Researcher: The target is the bacterial small ribosomal subunit protein bS16: MAVKIRLQRYGSKKRPFYRLVAADSRNKRDGRYLEIIGTYNPLTEPATVKIDEDKAQRWLAEGAQVTDTVKNLFKNAGITKKVN

The starting design is a 76-residue minibinder: SPEEELEEELEGLSEEEILDLTDSVIRYYRRAMRIARRLGSEELLYIIADIFVTIQMIRDDVRDRLRRRRRRAAQQ

Backbone model:
């Protein structure tokens, strides 16, 4: 099973709000996920990103792929795969 | 929905054309976000933010599909 860390839209029809999720890479963008790792609110300035680093590092250590958008969110939050 | 409208506009384009278009649109919408905040319009900001993030998610999906196709082709 290939795991991907991606955004998933969460919130009301009128108010965009996003989760960062670990999900099977075969699942649809709005489909099932394995674990919630954080949240992203694009409405604030600066945008609000909350990431559970322990969860993120666990999935990264297991070889999870990260979408390009989430890579940027990780970078801006100071999260990188820990050095072996 | 913004996602449905975007998918309709992208119909008929190659994946490479979609990537070029979405990169351009992302740059414009990032600027639009700054303008919406300066104007203080919540309604405009919500609409632009929804499109801005949705376009990024579409671009991610297309990039992943291209990467998978290229890996599969390289293994044959």
């Amino acid at each position: 099973m290939a795991v991907k860390i991606r955004l998933q839209r969460y919130g009301s029809k009128k108010r965009p709000f996003y989760r960062l999720v670990a999900a099977d890479s075969r699942n649809k963008r709005d489909g099932r996920y394995l674990e919630i790792i954080g949240t992203y609110n694009p409405l604030t300035e600066p945008a609000t990103v909350k990431i559970d680093e322990d969860k993120a590092q666990r999935w990264l250590a297991e070889g999870a792929q990260v979408t390009d958008t989430v890579k940027n969110l990780f970078k801006n939050a100071g999260i990188t795969k820990k050095v072996n | 929905s913004p996602e449905e409208e975007l998918e309709e506009e992208l119909e008929g384009l190659s994946e490479e054309e979609i990537l070029d278009l979405t990169d351009s649109v992302i740059r414009y919408y990032r600027r639009a976000m700054r303008i919406a905040r300066r104007l203080g319009s919540e309604e405009l900001l919500y609409i632009i933010a929804d499109i801005f993030v949705t376009i990024q998610m579409i671009r991610d999906d297309v990039r992943d599909r291209l990467r998978r196709r290229r890996r599969r082709a390289a293994q044959q």

Where do they meet?

Modeller: All structures and binding changes here are a model's predictions, not measurements. The binder mainly uses helix 3. Its L45, Y46, A49, V53 and M57 cover a largely nonpolar patch formed by target L7, P16, Y18, Y40, P42 and L43. Binder D50, D61 and D64 pair with target R9, R29 and K4 respectively, while binder D60, R63 and R67 meet target T67 to T69. From helix 2, binder R37 reaches the target's P42 to E45 loop. This design is the reference until a mutant beats it.

Researcher: True or false: M33F, F52V and D60Y together make it a weaker binder.

Modeller: True, predicted binding weakens, and the reference stays. Binder D60 hydrogen-bonds to target T67 and T69, whereas Y60 lies against target L73 and N76, with the binder docked differently. Binder M33 and F52 only graze the target; F33 now rests on target P16 and L43, and V52 on target P42 and L43. The new packing may not repay the lost hydrogen bonds, though the changes cannot be separated.

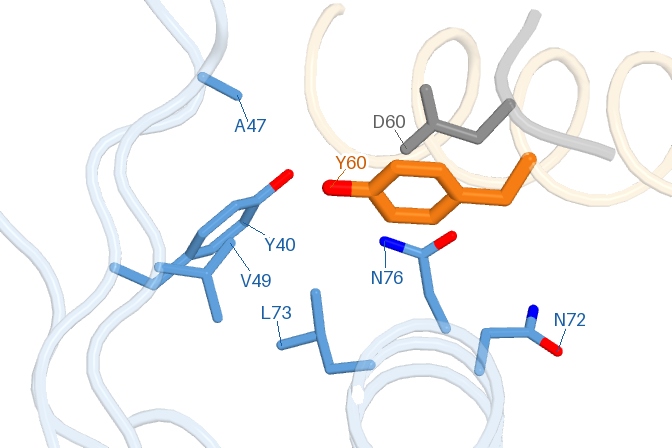
D60Y with the old binder laid onto the new pose, showing the old side chain in gray, the new in orange, and target residues including L73 and N76 in blue. Throughout, dashed lines are the polar contacts of just the one model drawn; the text counts only contacts that most of the models share.

Researcher: If a mutant with L45F, Y46E and R67A were built, would it beat the reference?

Modeller: Probably not; it is predicted to fall far short. In the reference, binder L45 and Y46 sit against target L43, Y46 also covers target P16 and hydrogen-bonds to R15, and binder R67 pairs with target D68. The mutant cannot be placed reliably, perhaps because both ends of helix 3 lose their grip.

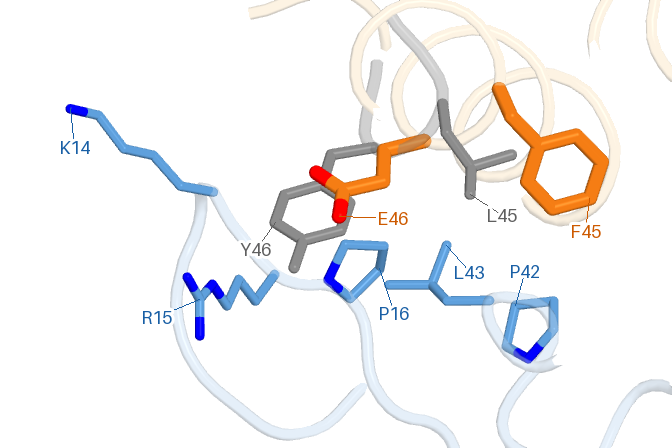
Y46E and L45F beside target R15, P16 and L43.

Researcher: Would D50S outcompete the reference for the target?

Modeller: Yes, the prediction is that it would, and it becomes the reference. On helix 3, D50 forms a salt bridge with target R9, a hydrogen bond with Y18 and a contact with P16. The smaller serine only brushes them, but binder E3, on helix 1, now pairs with target R9. Serine may leave room for that alternative partner.

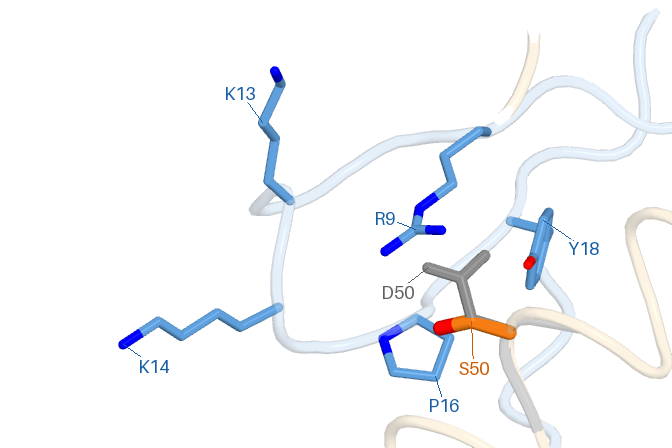
D50S beside target R9, P16 and Y18.

Researcher: How do A49R, Q56E and R63A alter recognition of the target?

Modeller: Predicted recognition worsens sharply. Binder A49 normally nestles against target P42, Q56 against target T69, and R63 pairs with target D68. No dependable complex emerges for the mutant. Arginine may crowd the proline, while the other changes make the binder more negative near an acidic target residue; any of them could be responsible.

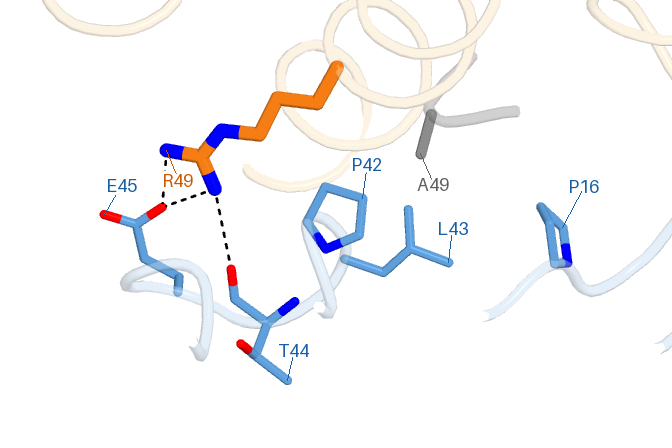
A49R beside target P16, P42 and L43.

Researcher: Rate S50Q as positive, negative or null for affinity.

Modeller: Negative, in the prediction. Glutamine hydrogen-bonds to target R9 and leans on P16, both of which serine only skims. Those added contacts don't explain the loss, though confining a longer, flexible side chain may carry a cost.

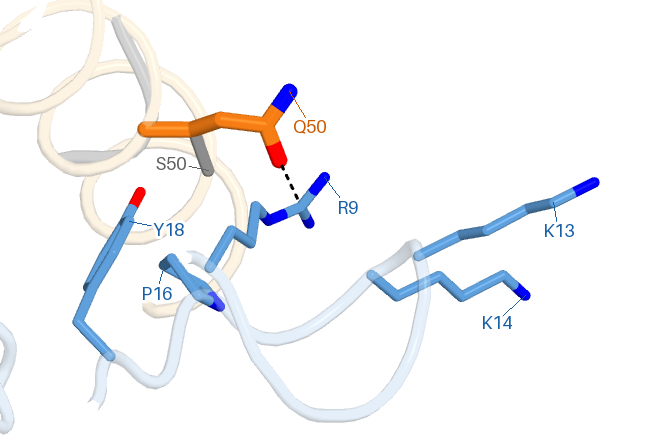
S50Q beside target R9, K14 and P16.

Researcher: True or false: L21A weakens binding.

Modeller: False; predicted binding hardly shifts, so the change is not kept. Neither leucine nor alanine at this helix 2 position makes lasting contact with the target.

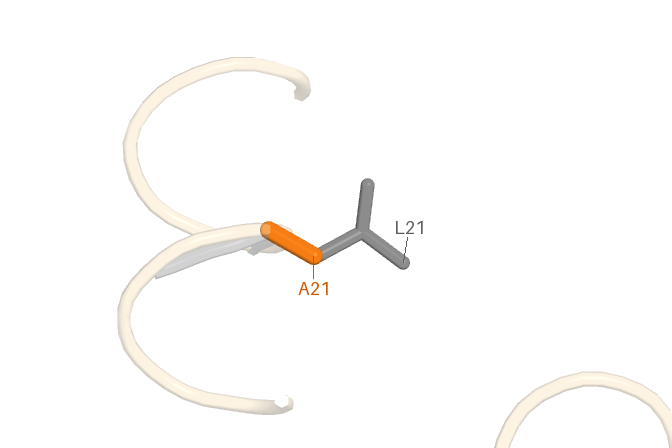
L21A, with no target residue near enough to draw.

Researcher: Assuming D60N were built, would it bind better than the reference?

Modeller: Probably not; it is expected to be far weaker. Binder D60 hydrogen-bonds to target T67 and T69, including the T69 backbone, and with asparagine the docking becomes uncertain. The amide is similar in size and removes a negative charge near target D68, which might look helpful. But a carboxylate accepts hydrogen bonds through both oxygens and suits the start of a helix, and that seems to matter more here.

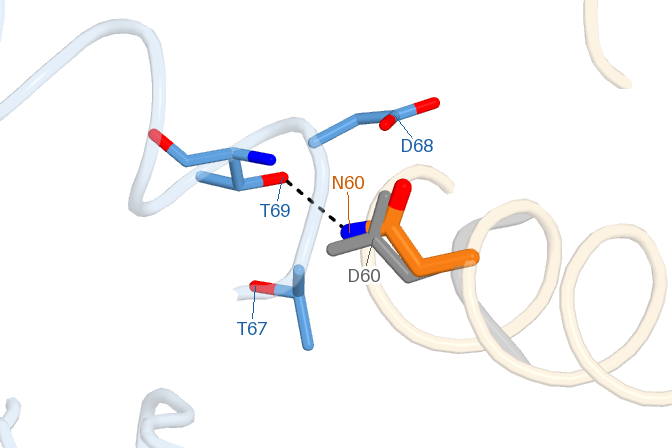
D60N beside target T67, D68 and T69.

Researcher: Would the mutant with Q56N and I58M outcompete the reference?

Modeller: No, it is predicted to lose. Both changes are on helix 3. The shorter N56 scarcely reaches target T69, where Q56 packs, and M58 gains only a glancing contact with target R29. Binder Y46 also loses its packing against target P16. Looser packing is a plausible cause, but neither change is isolated.

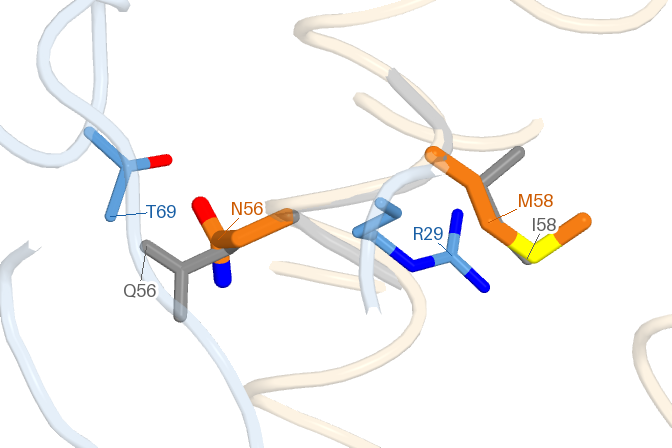
Q56N and I58M with target T69 and R29.

Researcher: How does F52Y alter the way the binder recognises the target?

Modeller: Modelled recognition is essentially unchanged, and F52 stays. Neither ring holds a steady target contact from this spot on helix 3, so the added hydroxyl has no evident partner.

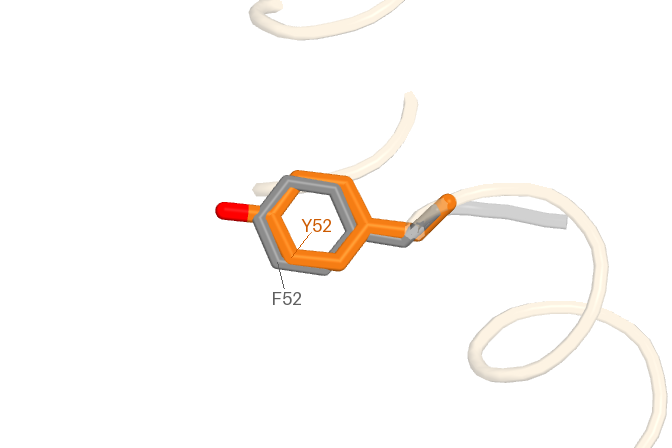
F52Y, with no target residue within drawing range.

Researcher: Are S50L, Q56Y and R63A together positive, negative or null for affinity?

Modeller: Strongly negative, as computed. Bulky side chains replace binder S50, near target R9 and P16, and Q56, against target T69, while binder R63's salt bridge to target D68 is removed. With no trustworthy placement, crowding is only a guess. Both mutants containing R63A fare very poorly, which casts suspicion on that change without isolating it.

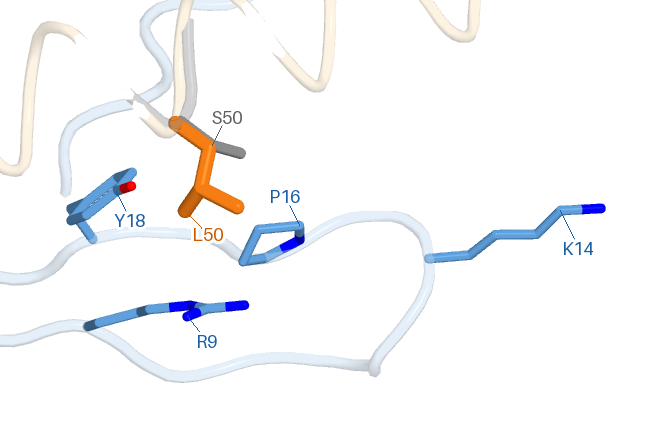
S50L beside target R9, P16 and Y18.

Researcher: True or false: I48A with Q56L makes a weaker binder.

Modeller: False, it is predicted to bind more strongly and becomes the reference. Binder position 48, on helix 3, has no regular target contact before or after. L56 rests on target T69 as glutamine does, and its nonpolar side chain may better suit the threonine's methyl group. I48A could also contribute indirectly.

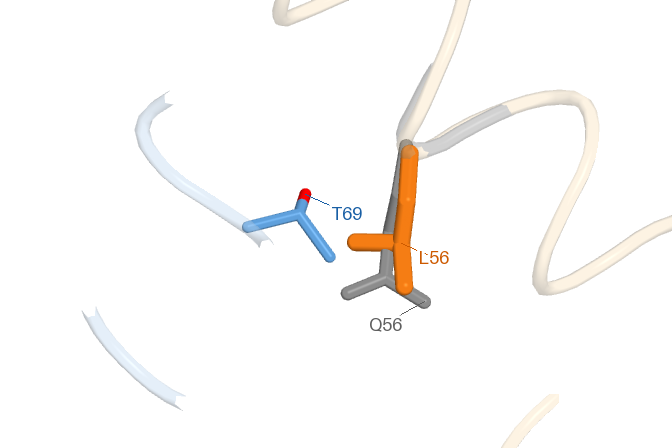
Q56L beside target T69.

Researcher: If E3A, S50D and I55A were combined, would that beat the reference?

Modeller: Probably not; they are predicted to be even, so the reference stands. Target R9 loses its salt bridge with binder E3 and the hydrogen bond that S50 now makes, but gains a salt bridge with D50. Binder D50 also meets target P16, and binder M33 meets target P42, while position 55 stays off the interface. One acidic partner for the arginine may simply replace another.

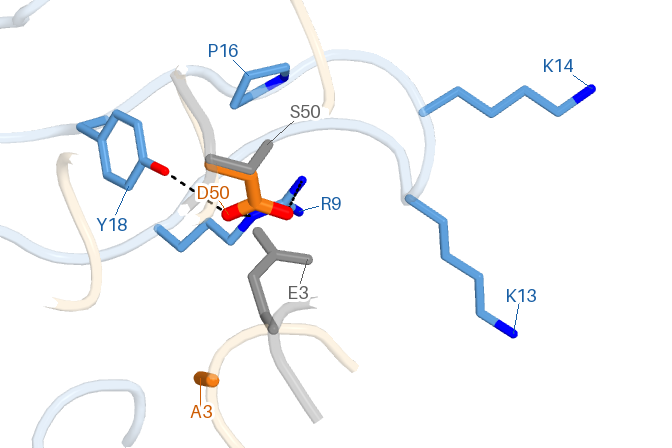
S50D and E3A with target R9, K13 and P16.

Researcher: Would F52Y, made on this newer reference, outcompete it?

Modeller: Plausibly not; the predictions look evenly matched. Phenylalanine and tyrosine both just graze target Y40, so the hydroxyl again seems to add nothing.

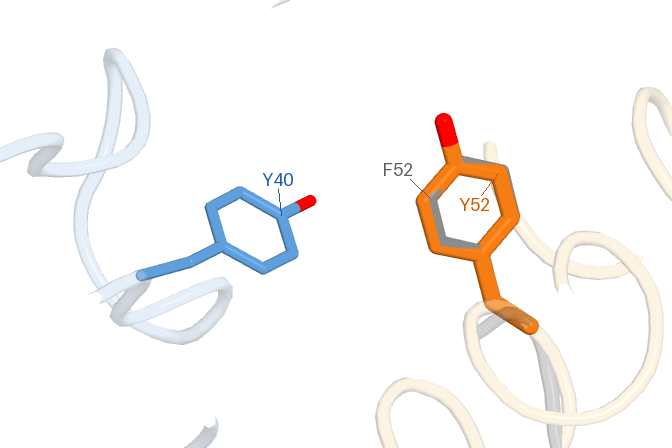
F52Y beside target Y40.

Researcher: What does R68K do to recognition?

Modeller: Predicted recognition stays about level, and arginine is retained. Binder R68, late in helix 3, lies near the positive target K4. Lysine keeps the same charge there, so any repulsion presumably remains.

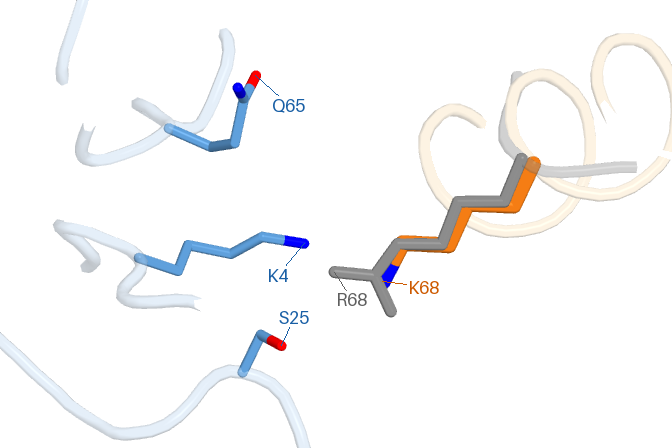
R68K near target K4, S25 and Q65.

Researcher: Rate L21A, A32G and I55A together for affinity: positive, negative or null?

Modeller: Positive, by prediction, and this mutant becomes the reference. Binder positions 21 and 32 on helix 2, and 55 on helix 3, make no sustained target contact in either form. Elsewhere, binder A49 gains packing against target P16, so smaller side chains may let the helices settle differently. L21A alone makes little difference on an earlier reference, and no single change can take the credit.

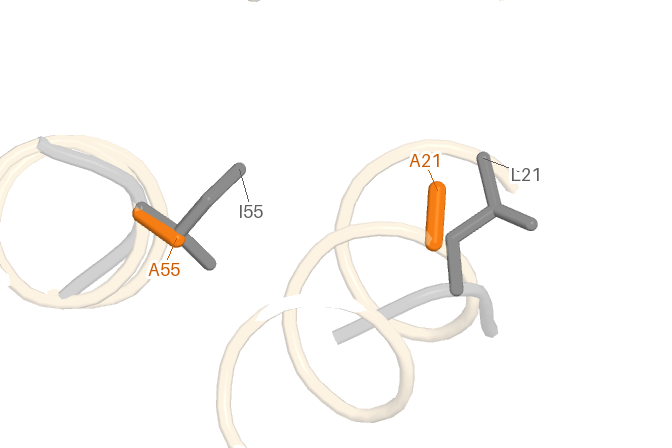
L21A and I55A, with no target residue close enough to show.

Researcher: True or false: D23E, F52Y and I58V weaken binding.

Modeller: False; computed binding barely moves, and none is carried forward. Binder position 23 on helix 2 remains off the interface, while 52 and 58 still skim target Y40 and R29 respectively. Binder A49 loses its packing on target P16, which suggests that this contact alone does not explain the preceding gain.

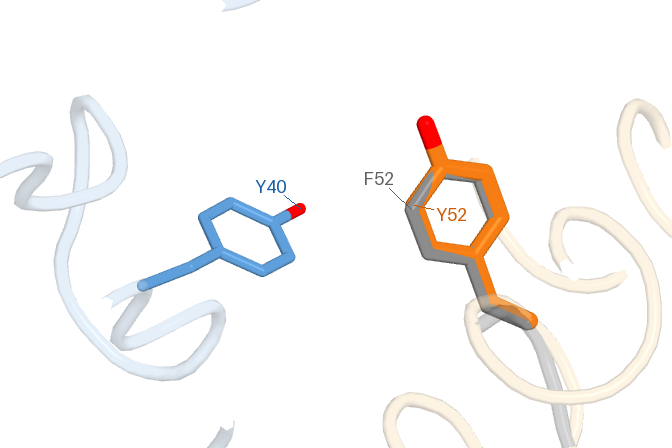
F52Y next to target Y40.

Researcher: Assuming a mutant with S1D, L19A and I58V were built, would it beat the reference?

Modeller: Probably not; its predicted binding falls short. At the binder's N terminus, D1 gains a salt bridge to target K13 that serine lacks. Binder position 19 on helix 2 has no stable target contact either way, and V58 brushes target R29 much as isoleucine does. These contacts don't account for the decline.

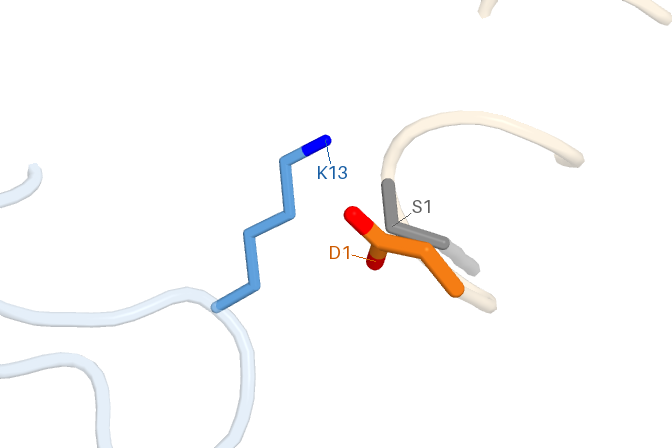
S1D beside target K13.

Researcher: Would the mutant with R37A, M57F and R67E outcompete the reference?

Modeller: No, it is predicted to lose heavily. Binder R37 hydrogen-bonds to the backbone of target P42, L43 and T44 and pairs with E45, which alanine's side chain cannot do. Binder M57 fits against target L7 and R29, where a rigid ring may be awkward. R67E turns a partner for target D68 into a like charge. The mutant has no reliable docking, and the blame cannot be divided.

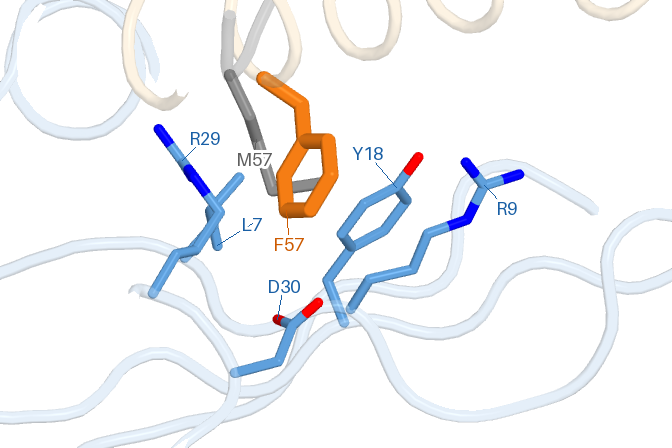
M57F among target L7, Y18 and R29.

Researcher: Which design is best overall?

Modeller: The one carrying L21A, A32G, I48A, D50S, I55A and Q56L. It is predicted to bind far better than the start, with a confidently modelled interface.

Its sequence is: SPEEELEEELEGLSEEEILDATDSVIRYYRRGMRIARRLGSEELLYIAASIFVTALMIRDDVRDRLRRRRRRAAQQ

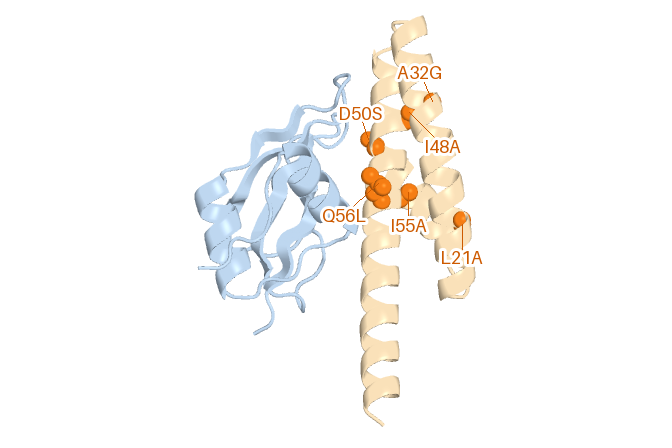
The whole final complex, with the target in pale blue, the binder in pale orange, and side chains that differ from the start as orange spheres.

Researcher: What does this target want from a binder?

Modeller: The predictions most clearly favor aspartate at binder position 60, hydrogen-bonding to target T67 and T69; even asparagine is a poor substitute. The favored design covers the target's nonpolar patch with L45, aromatic Y46, small A49, V53 and flexible M57. Around these, binder R37 holds the target's P42 to E45 loop, and binder R63 and R67 pair with target D68. Binder acids meet the target's bases: E3 with R9, E7 and D61 with R29, and D64 with K4. Most of those roles are inferred from contacts or combined changes.

At binder position 50, the predictions favor serine when E3 is present. Leucine at 56 and smaller residues at 21, 32, 48 and 55 are favored only as parts of combinations. They argue against glutamine at 50 and, less directly, against bulk at 49, an acid at 46, or removing the salt-bridging arginines. An extra contact is not enough reason to keep a change, since several mutants gain one and are still predicted to bind more weakly.